Designing an antibody Fv against TusA

The target is the sulfurtransferase TusA from Pseudomonadota.

Target sequence: MTDTPLPVPAGDIAVADTWDAGDMGCGALVSRLRRRLRAMPGQVLYMVTRDAGAPEDIPAWCRMTRNELLRYDAQAHGFWIRSRLDW

Starting Fv, with heavy chain (HC) and light chain (LC) each numbered sequentially: VH: EVQLVQSGAEVKKPGESLKISCKGSGYTSTTARIAWVRQMPGKGLEWMGMIYLSSGLTRYSPSFQGQVTISADKSITTAYLQWSSLKASDTAMYYCARIEDPEEPYFEYWGQGTLVTVSS VL: DIVMTQTPLSSPVTLGQPASISCRSSQSLVDEDGEIYLSWLQQRPGQPPRLLIYKGSDRASGVPDRFSGSGAGTDFTLKISRVEAEDVGVYYCMQVLEQPYTFGGGTKVEIK

This is the structural model for those sequences.
Amino acid sequence: MTDTPLPVPAGDIAVADTWDAGDMGCGALVSRLRRRLRAMPGQVLYMVTRDAGAPEDIPAWCRMTRNELLRYDAQAHGFWIRSRLDW
Amino acid sequence: EVQLVQSGAEVKKPGESLKISCKGSGYTSTTARIAWVRQMPGKGLEWMGMIYLSSGLTRYSPSFQGQVTISADKSITTAYLQWSSLKASDTAMYYCARIEDPEEPYFEYWGQGTLVTVSS
Amino acid sequence: DIVMTQTPLSSPVTLGQPASISCRSSQSLVDEDGEIYLSWLQQRPGQPPRLLIYKGSDRASGVPDRFSGSGAGTDFTLKISRVEAEDVGVYYCMQVLEQPYTFGGGTKVEIK
């Protein structure tokens, strides 16, 4: 089930869903991220995470998994990720 | 709690069109996925395809690609399965099933079924 | 396509005795994160399918603990520890790892 939507910083990227991942560790983070993106092919997820490794790990993970990181906001700890179509 | 209510049984002739529905109620997610499953008389279950409610994207099993159309109307939380020209071999029970949780890809919710009978 | 093979086709069981149903997939149903994409469904006579087990071993809400799922990789088992009259029906395994999603052929559990 989805949680209460997060506030999304102002911008021109249409967001289909939001997710507050809190401070969970990288392994659990990318496992849950993978499952969420599989539910929304071609659409953008706005994810907030305070995991200290995320600013390095999420861009790398997106490249490895062929998902697109559209924007990162360090102040909000926010990532805009477009899910690939071919899951 | 999500509940799925399907449209009533149909008796049709070959060549006729048909659109059956699956209405969701209760708490529904914008990321829900809704599938259609066929059960021919006395046979097992076959996944026909699925619609991603958030985008309207549809995916079909190769066996059903081009044979049926899956669609949805998000404003009334309803998915549809339709045929442009029914065949006698389309006689079956049709179930809708729903994945509500974006992280748990399992079909927790099932409709009661719609019996479609196609005969001359 | 992932082929799902169930055995036995029919499992006549005395009330109160155990039943065991096997499901084999043509490729692993475990993703690189260790998550299992295998479900078990129950279809009682004249009723729609009902989710019993997801993620290989997790019981769905309201499912009695006499139902248990186990296995990993390509081999999965559903067990009913003590069969009751209401357990009569057809049981299906289903994979949701790759589209098209596919079902086993079903196992009919009946009272003898």

All structures and binding effects here are computed rather than measured.

Round 1 makes the replacements HC Y52V, HC S54F and LC D31E. If these are made, binding is likely to be far poorer. In the starting design, HC Tyr52 rests against target Ala39 and Pro41, HC Ser54 hydrogen-bonds to target Gln43, and LC Asp31 has no lasting contact. The variant cannot be placed reliably on the target. Valine may be too short to stand in for the ring, and phenylalanine lacks serine's hydroxyl, but the effects cannot be separated. The starting design remains the incumbent.

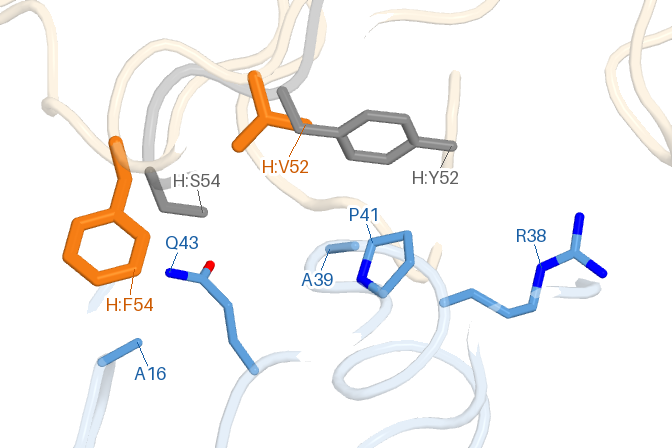
HC S54F and Y52V are overlaid on the earlier pose near target Ala39, Pro41 and Gln43, with old side chains gray, new ones orange and target residues blue. Dashes in these pictures mark polar contacts in a single prediction; the description keeps to bonds found in a majority of the models.

Round 2 tries LC E32Q and D33L in CDR-L1. Next to the incumbent, this variant is predicted to bind far worse. LC Glu32 forms a salt bridge with target Arg34, and LC Asp33 lies against target Ser31. With both acids gone, no dependable binding mode emerges, which suggests that this arginine-rich target helix favors negative charge opposite it. Neither replacement is kept.

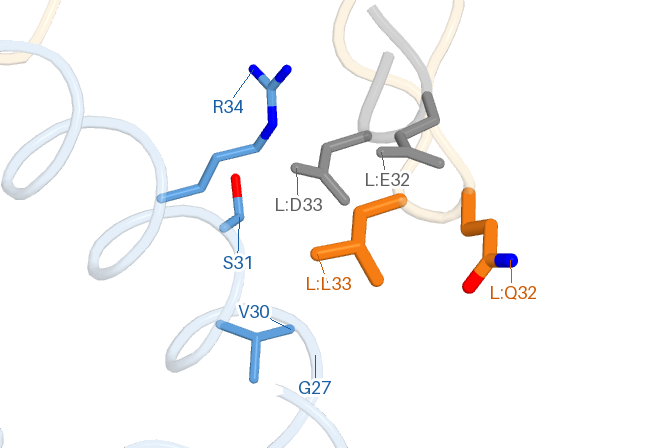
LC E32Q and D33L are shown with target Ser31 and Arg34.

Round 3 pairs HC R33Y with LC V96E. Once they are in place, the antibody is expected to bind much more loosely. Beforehand, HC Arg33 contacts target Ala39 and LC Val96 grazes target Arg38. Afterwards the arrangement of the complex is uncertain, so the contacts cannot tell us which replacement does the harm. The incumbent stays.

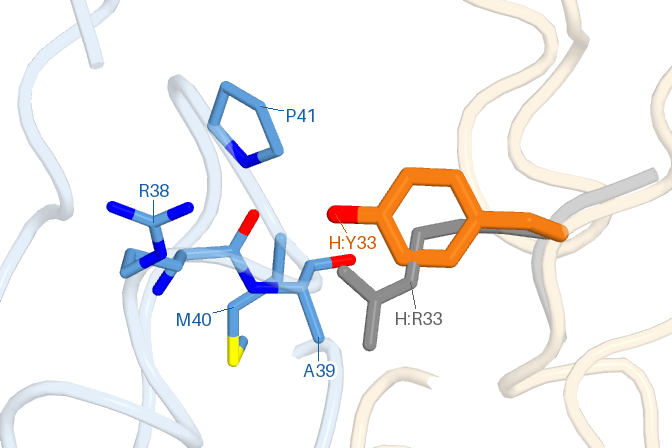
HC R33Y is overlaid on the earlier pose beside target Arg38, Ala39 and Met40.

Round 4 combines HC S55R, HC L57V and LC D33H. Summed up briefly, the prediction is much worse. In the incumbent, HC Ser55 sits against target Gln43, HC Leu57 against target Pro41, and LC Asp33 against target Ser31. The variant finds no convincing fit and is dropped. Crowding at HC 55, shorter reach at HC 57 and the loss of an acid at LC 33 are all plausible causes.

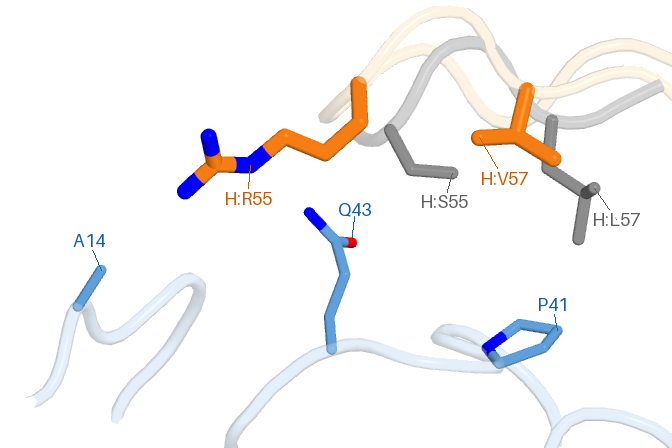
HC S55R and L57V are overlaid on the earlier pose near target Pro41 and Gln43.

Round 5 brings in HC L57I, LC E98H and LC Q99R. Together, these changes increase the antibody's predicted affinity. Where HC Leu57 leans on target Pro41, isoleucine only brushes Pro41 and Leu85. LC 98 makes no lasting contact as either residue. LC Gln99 has none either, but the longer arginine hydrogen-bonds to the backbone of target Trp87. That bond may outweigh the loss of the one between HC Ser54 and target Gln43, although no replacement is tested alone. All three enter the new incumbent.

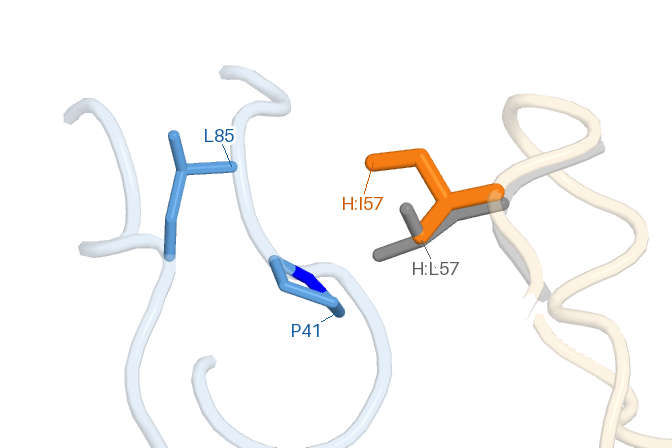
HC L57I is shown with target Pro41 and Leu85.

Round 6 tries HC T28R, D101S and P102V. Against the incumbent, they are predicted to leave a far poorer binder. The light touch of HC 28 moves from target Thr2 to Asp3, HC 101 loses its faint contact with target Met1, and HC 102 trades target Met1 for Arg36. The whole antibody shifts: LC Glu32 and Asp33 lose contacts with target Arg34, while Asp33 gains a salt bridge to target Arg35 and swaps packing for a hydrogen bond at target Ser31. Proline's rigidity may help hold CDR-H3 in shape. The incumbent is unchanged.

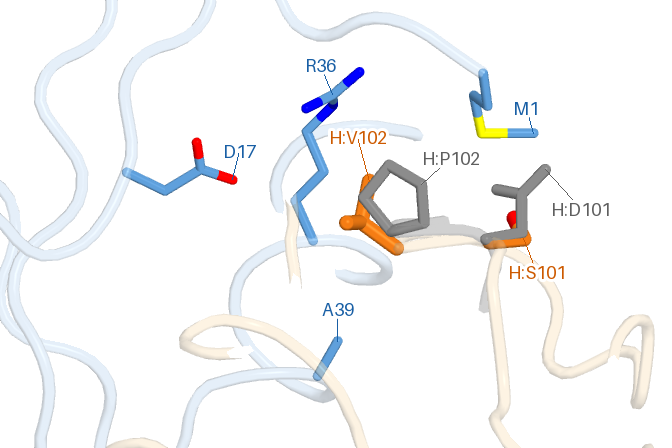
HC D101S and P102V are shown with target Met1, Asp17 and Arg36.

Round 7 makes the single replacement LC Y37W. With it, binding is likely to be poorer. The tyrosine hydrogen-bonds to target Arg38, whereas tryptophan merely lies against it. HC Ser54 regains its bond to target Gln43, but that does not rescue the variant. A well-placed hydroxyl seems to suit Arg38 better than a larger ring does, and LC Tyr37 stays.

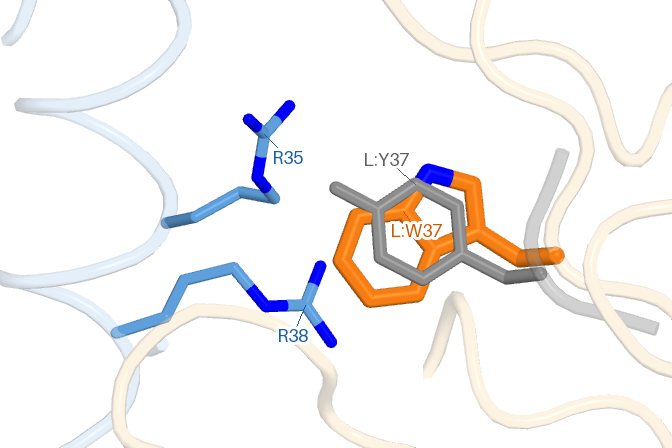
LC Y37W is shown with target Arg35 and Arg38.

Round 8 pairs HC R59V with HC P102W. Next to the incumbent, the variant is modelled as binding far worse. HC Arg59 donates a hydrogen bond to the backbone of target Leu85, and HC Pro102 contacts target Met1. A valine side chain cannot make that bond, and tryptophan may be too bulky for the proline's place. Both ideas are inferences, since the variant has no trustworthy placement. It is set aside.

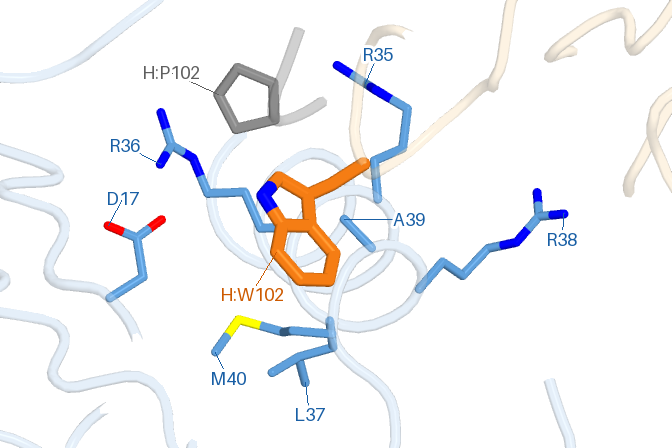
HC P102W is overlaid on the earlier pose near target Asp17, Arg36 and Ala39.

Round 9 tries HC P105D in CDR-H3. Once it is in place, the antibody is expected to bind more tightly. Neither proline nor aspartate holds a contact with the target, so the effect appears indirect. HC Thr30 gains a hydrogen bond to the backbone of target Ala16, HC Thr31 meets target Met40, and HC Ser54 bonds to target Gln43 again. Meanwhile HC Arg33 loses its packing with target Ala39, and LC Glu32 its packing and salt bridge with target Arg34. A changed loop shape, or extra negative charge toward a basic surface, could be responsible. This variant becomes the incumbent.

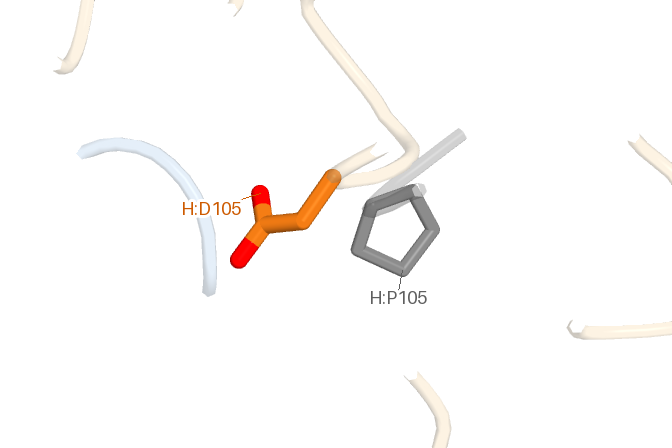
HC P105D is shown, with no target residue near enough to draw.

Round 10 combines HC R59I and LC E35W. In short, the computed verdict is much worse. Isoleucine removes the side chain that bonds to the backbone of target Leu85, and tryptophan puts a large neutral ring where LC Glu35 lies along target Arg35. No reliable complex results, and the incumbent stands. Both variants lacking HC Arg59 fare badly, though each carries another change.

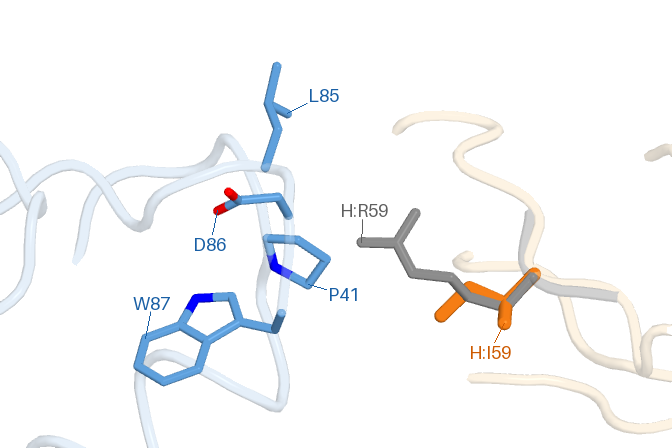
HC R59I is overlaid on the earlier pose near target Leu85, Asp86 and Trp87.

Round 11 makes HC S54G and E103D. These changes sharply decrease the antibody's predicted affinity. Glycine gives up the serine's hydrogen bond and only skims target Gln43. HC Glu103 lies against target Arg32, Arg35 and Arg36 and forms salt bridges with each, whereas aspartate keeps just the bridge to Arg32 and the packing with Arg35. Neither replacement is carried forward.

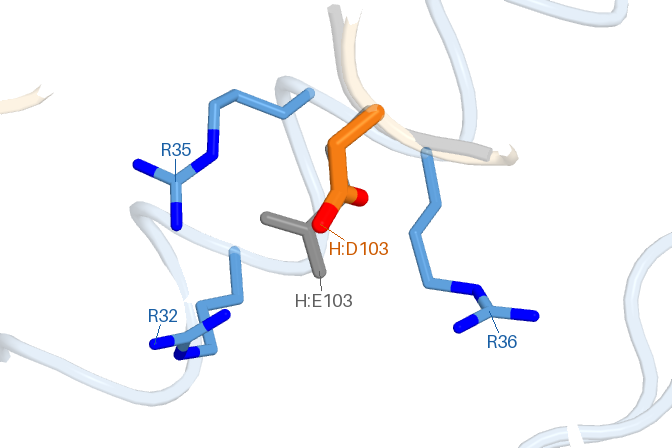
HC E103D is shown with target Arg32, Arg35 and Arg36.

Round 12 tests HC E103D alone. Against the incumbent, it is predicted to give a far poorer binder. The glutamate's network with target Arg32, Arg35 and Arg36 gives way to a complex with no settled geometry. Aspartate has the same charge but is one methylene shorter, so the likely lesson is that this site demands reach as well as charge. HC Glu103 stays.

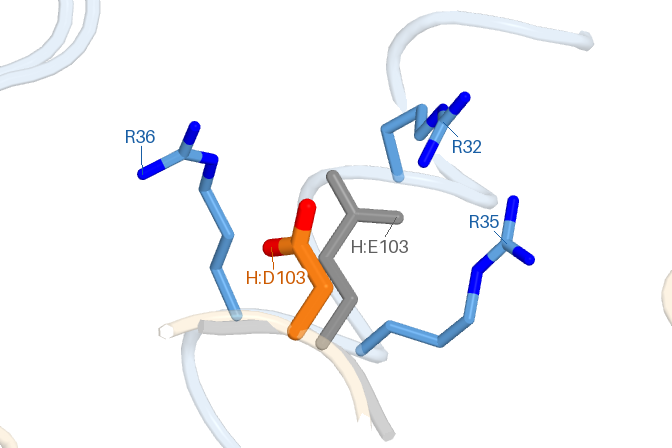
Target Arg32, Arg35 and Arg36 are drawn around HC E103D.

Round 13 joins HC E103D with HC T30K and LC H98F. If all three are made, binding is likely to be far poorer. In the incumbent, HC Thr30 bonds to the backbone of target Ala16, HC Glu103 engages the arginine cluster, and LC His98 has no lasting contact. The variant cannot be positioned with confidence and is discarded. The shortened acid could account for this by itself, so we learn little about its companions.

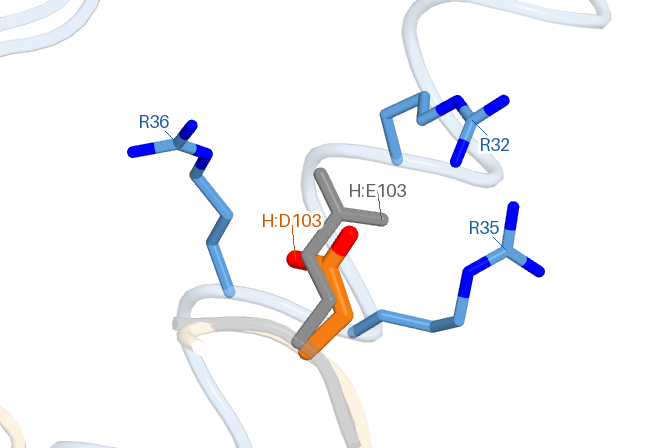
HC E103D appears beside target Arg32, Arg35 and Arg36.

Round 14 tries HC I57G. Next to the incumbent, this variant is predicted to bind worse. HC Ile57 by now sits against target Pro41, and glycine has no side chain to do so. The bond from HC Ser54 to target Gln43 and the packing of LC Glu35 with target Arg35 also disappear. A nonpolar contact with the proline ring probably steadies the wider interface, and the isoleucine is retained.

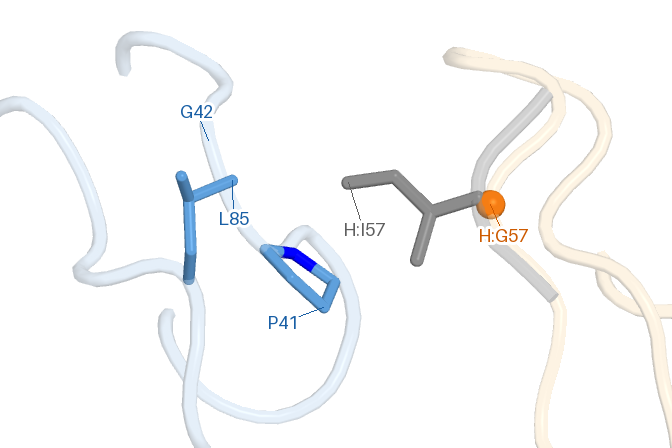
HC I57G is shown with target Pro41, Gly42 and Leu85.

Round 15 pairs HC Y52F with LC L97R. Once both are in place, the antibody is expected to bind more tightly. Phenylalanine covers target Ala39 and Pro41 as tyrosine does, suggesting that the hydroxyl is dispensable. LC Leu97 has no lasting contact in the incumbent, while Arg97 bonds through its backbone to target Arg38, as the leucine does in the starting design. HC Arg59 adds a bond to the backbone of target Trp87, and LC Asp33 loses a salt bridge with target Arg35. The credit cannot be divided, and both replacements are kept.

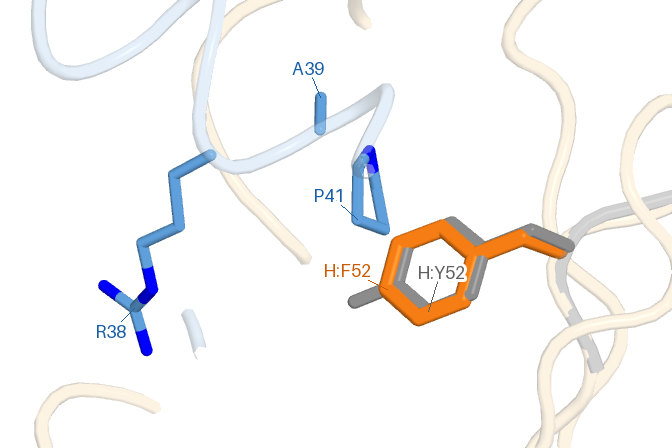
HC Y52F is shown with target Arg38, Ala39 and Pro41.

The best design overall carries HC Y52F, L57I and P105D with LC L97R, E98H and Q99R. It is predicted to bind far better than the start, and its interface is modelled with confidence.

Final sequence: VH: EVQLVQSGAEVKKPGESLKISCKGSGYTSTTARIAWVRQMPGKGLEWMGMIFLSSGITRYSPSFQGQVTISADKSITTAYLQWSSLKASDTAMYYCARIEDPEEDYFEYWGQGTLVTVSS VL: DIVMTQTPLSSPVTLGQPASISCRSSQSLVDEDGEIYLSWLQQRPGQPPRLLIYKGSDRASGVPDRFSGSGAGTDFTLKISRVEAEDVGVYYCMQVRHRPYTFGGGTKVEIK

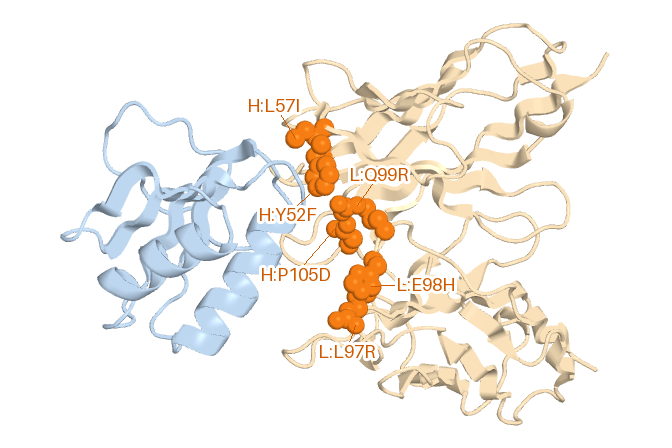
The whole final complex is shown with the target pale blue, the antibody pale orange and the side chains that differ from the start as orange spheres.

The predictions favor acids facing the target's arginine-rich helix. The clearest case is HC Glu103, long enough to reach target Arg32, Arg35 and Arg36, supported by LC Glu35 at target Arg35 and LC Asp33 at target Ser31. Around target Ala39 and Pro41, they favor an aromatic ring at HC 52 and a sizeable aliphatic side chain at HC 57. Hydrogen bonds complete the picture: HC Thr30 to target Ala16, HC Ser54 to target Gln43, and arginines at HC 59 and LC 99 to the target's C-terminal backbone, although LC Arg99 sits near the like charge of target Arg38. Aspartate at HC 105 helps without a direct contact.

The predictions argue against shortening HC Glu103, stripping the side chain from HC 57, or exchanging LC Tyr37 for tryptophan. With less certainty, because these changes come only in combinations, they also disfavor removing the CDR-L1 acids or replacing HC Arg59 or Pro102.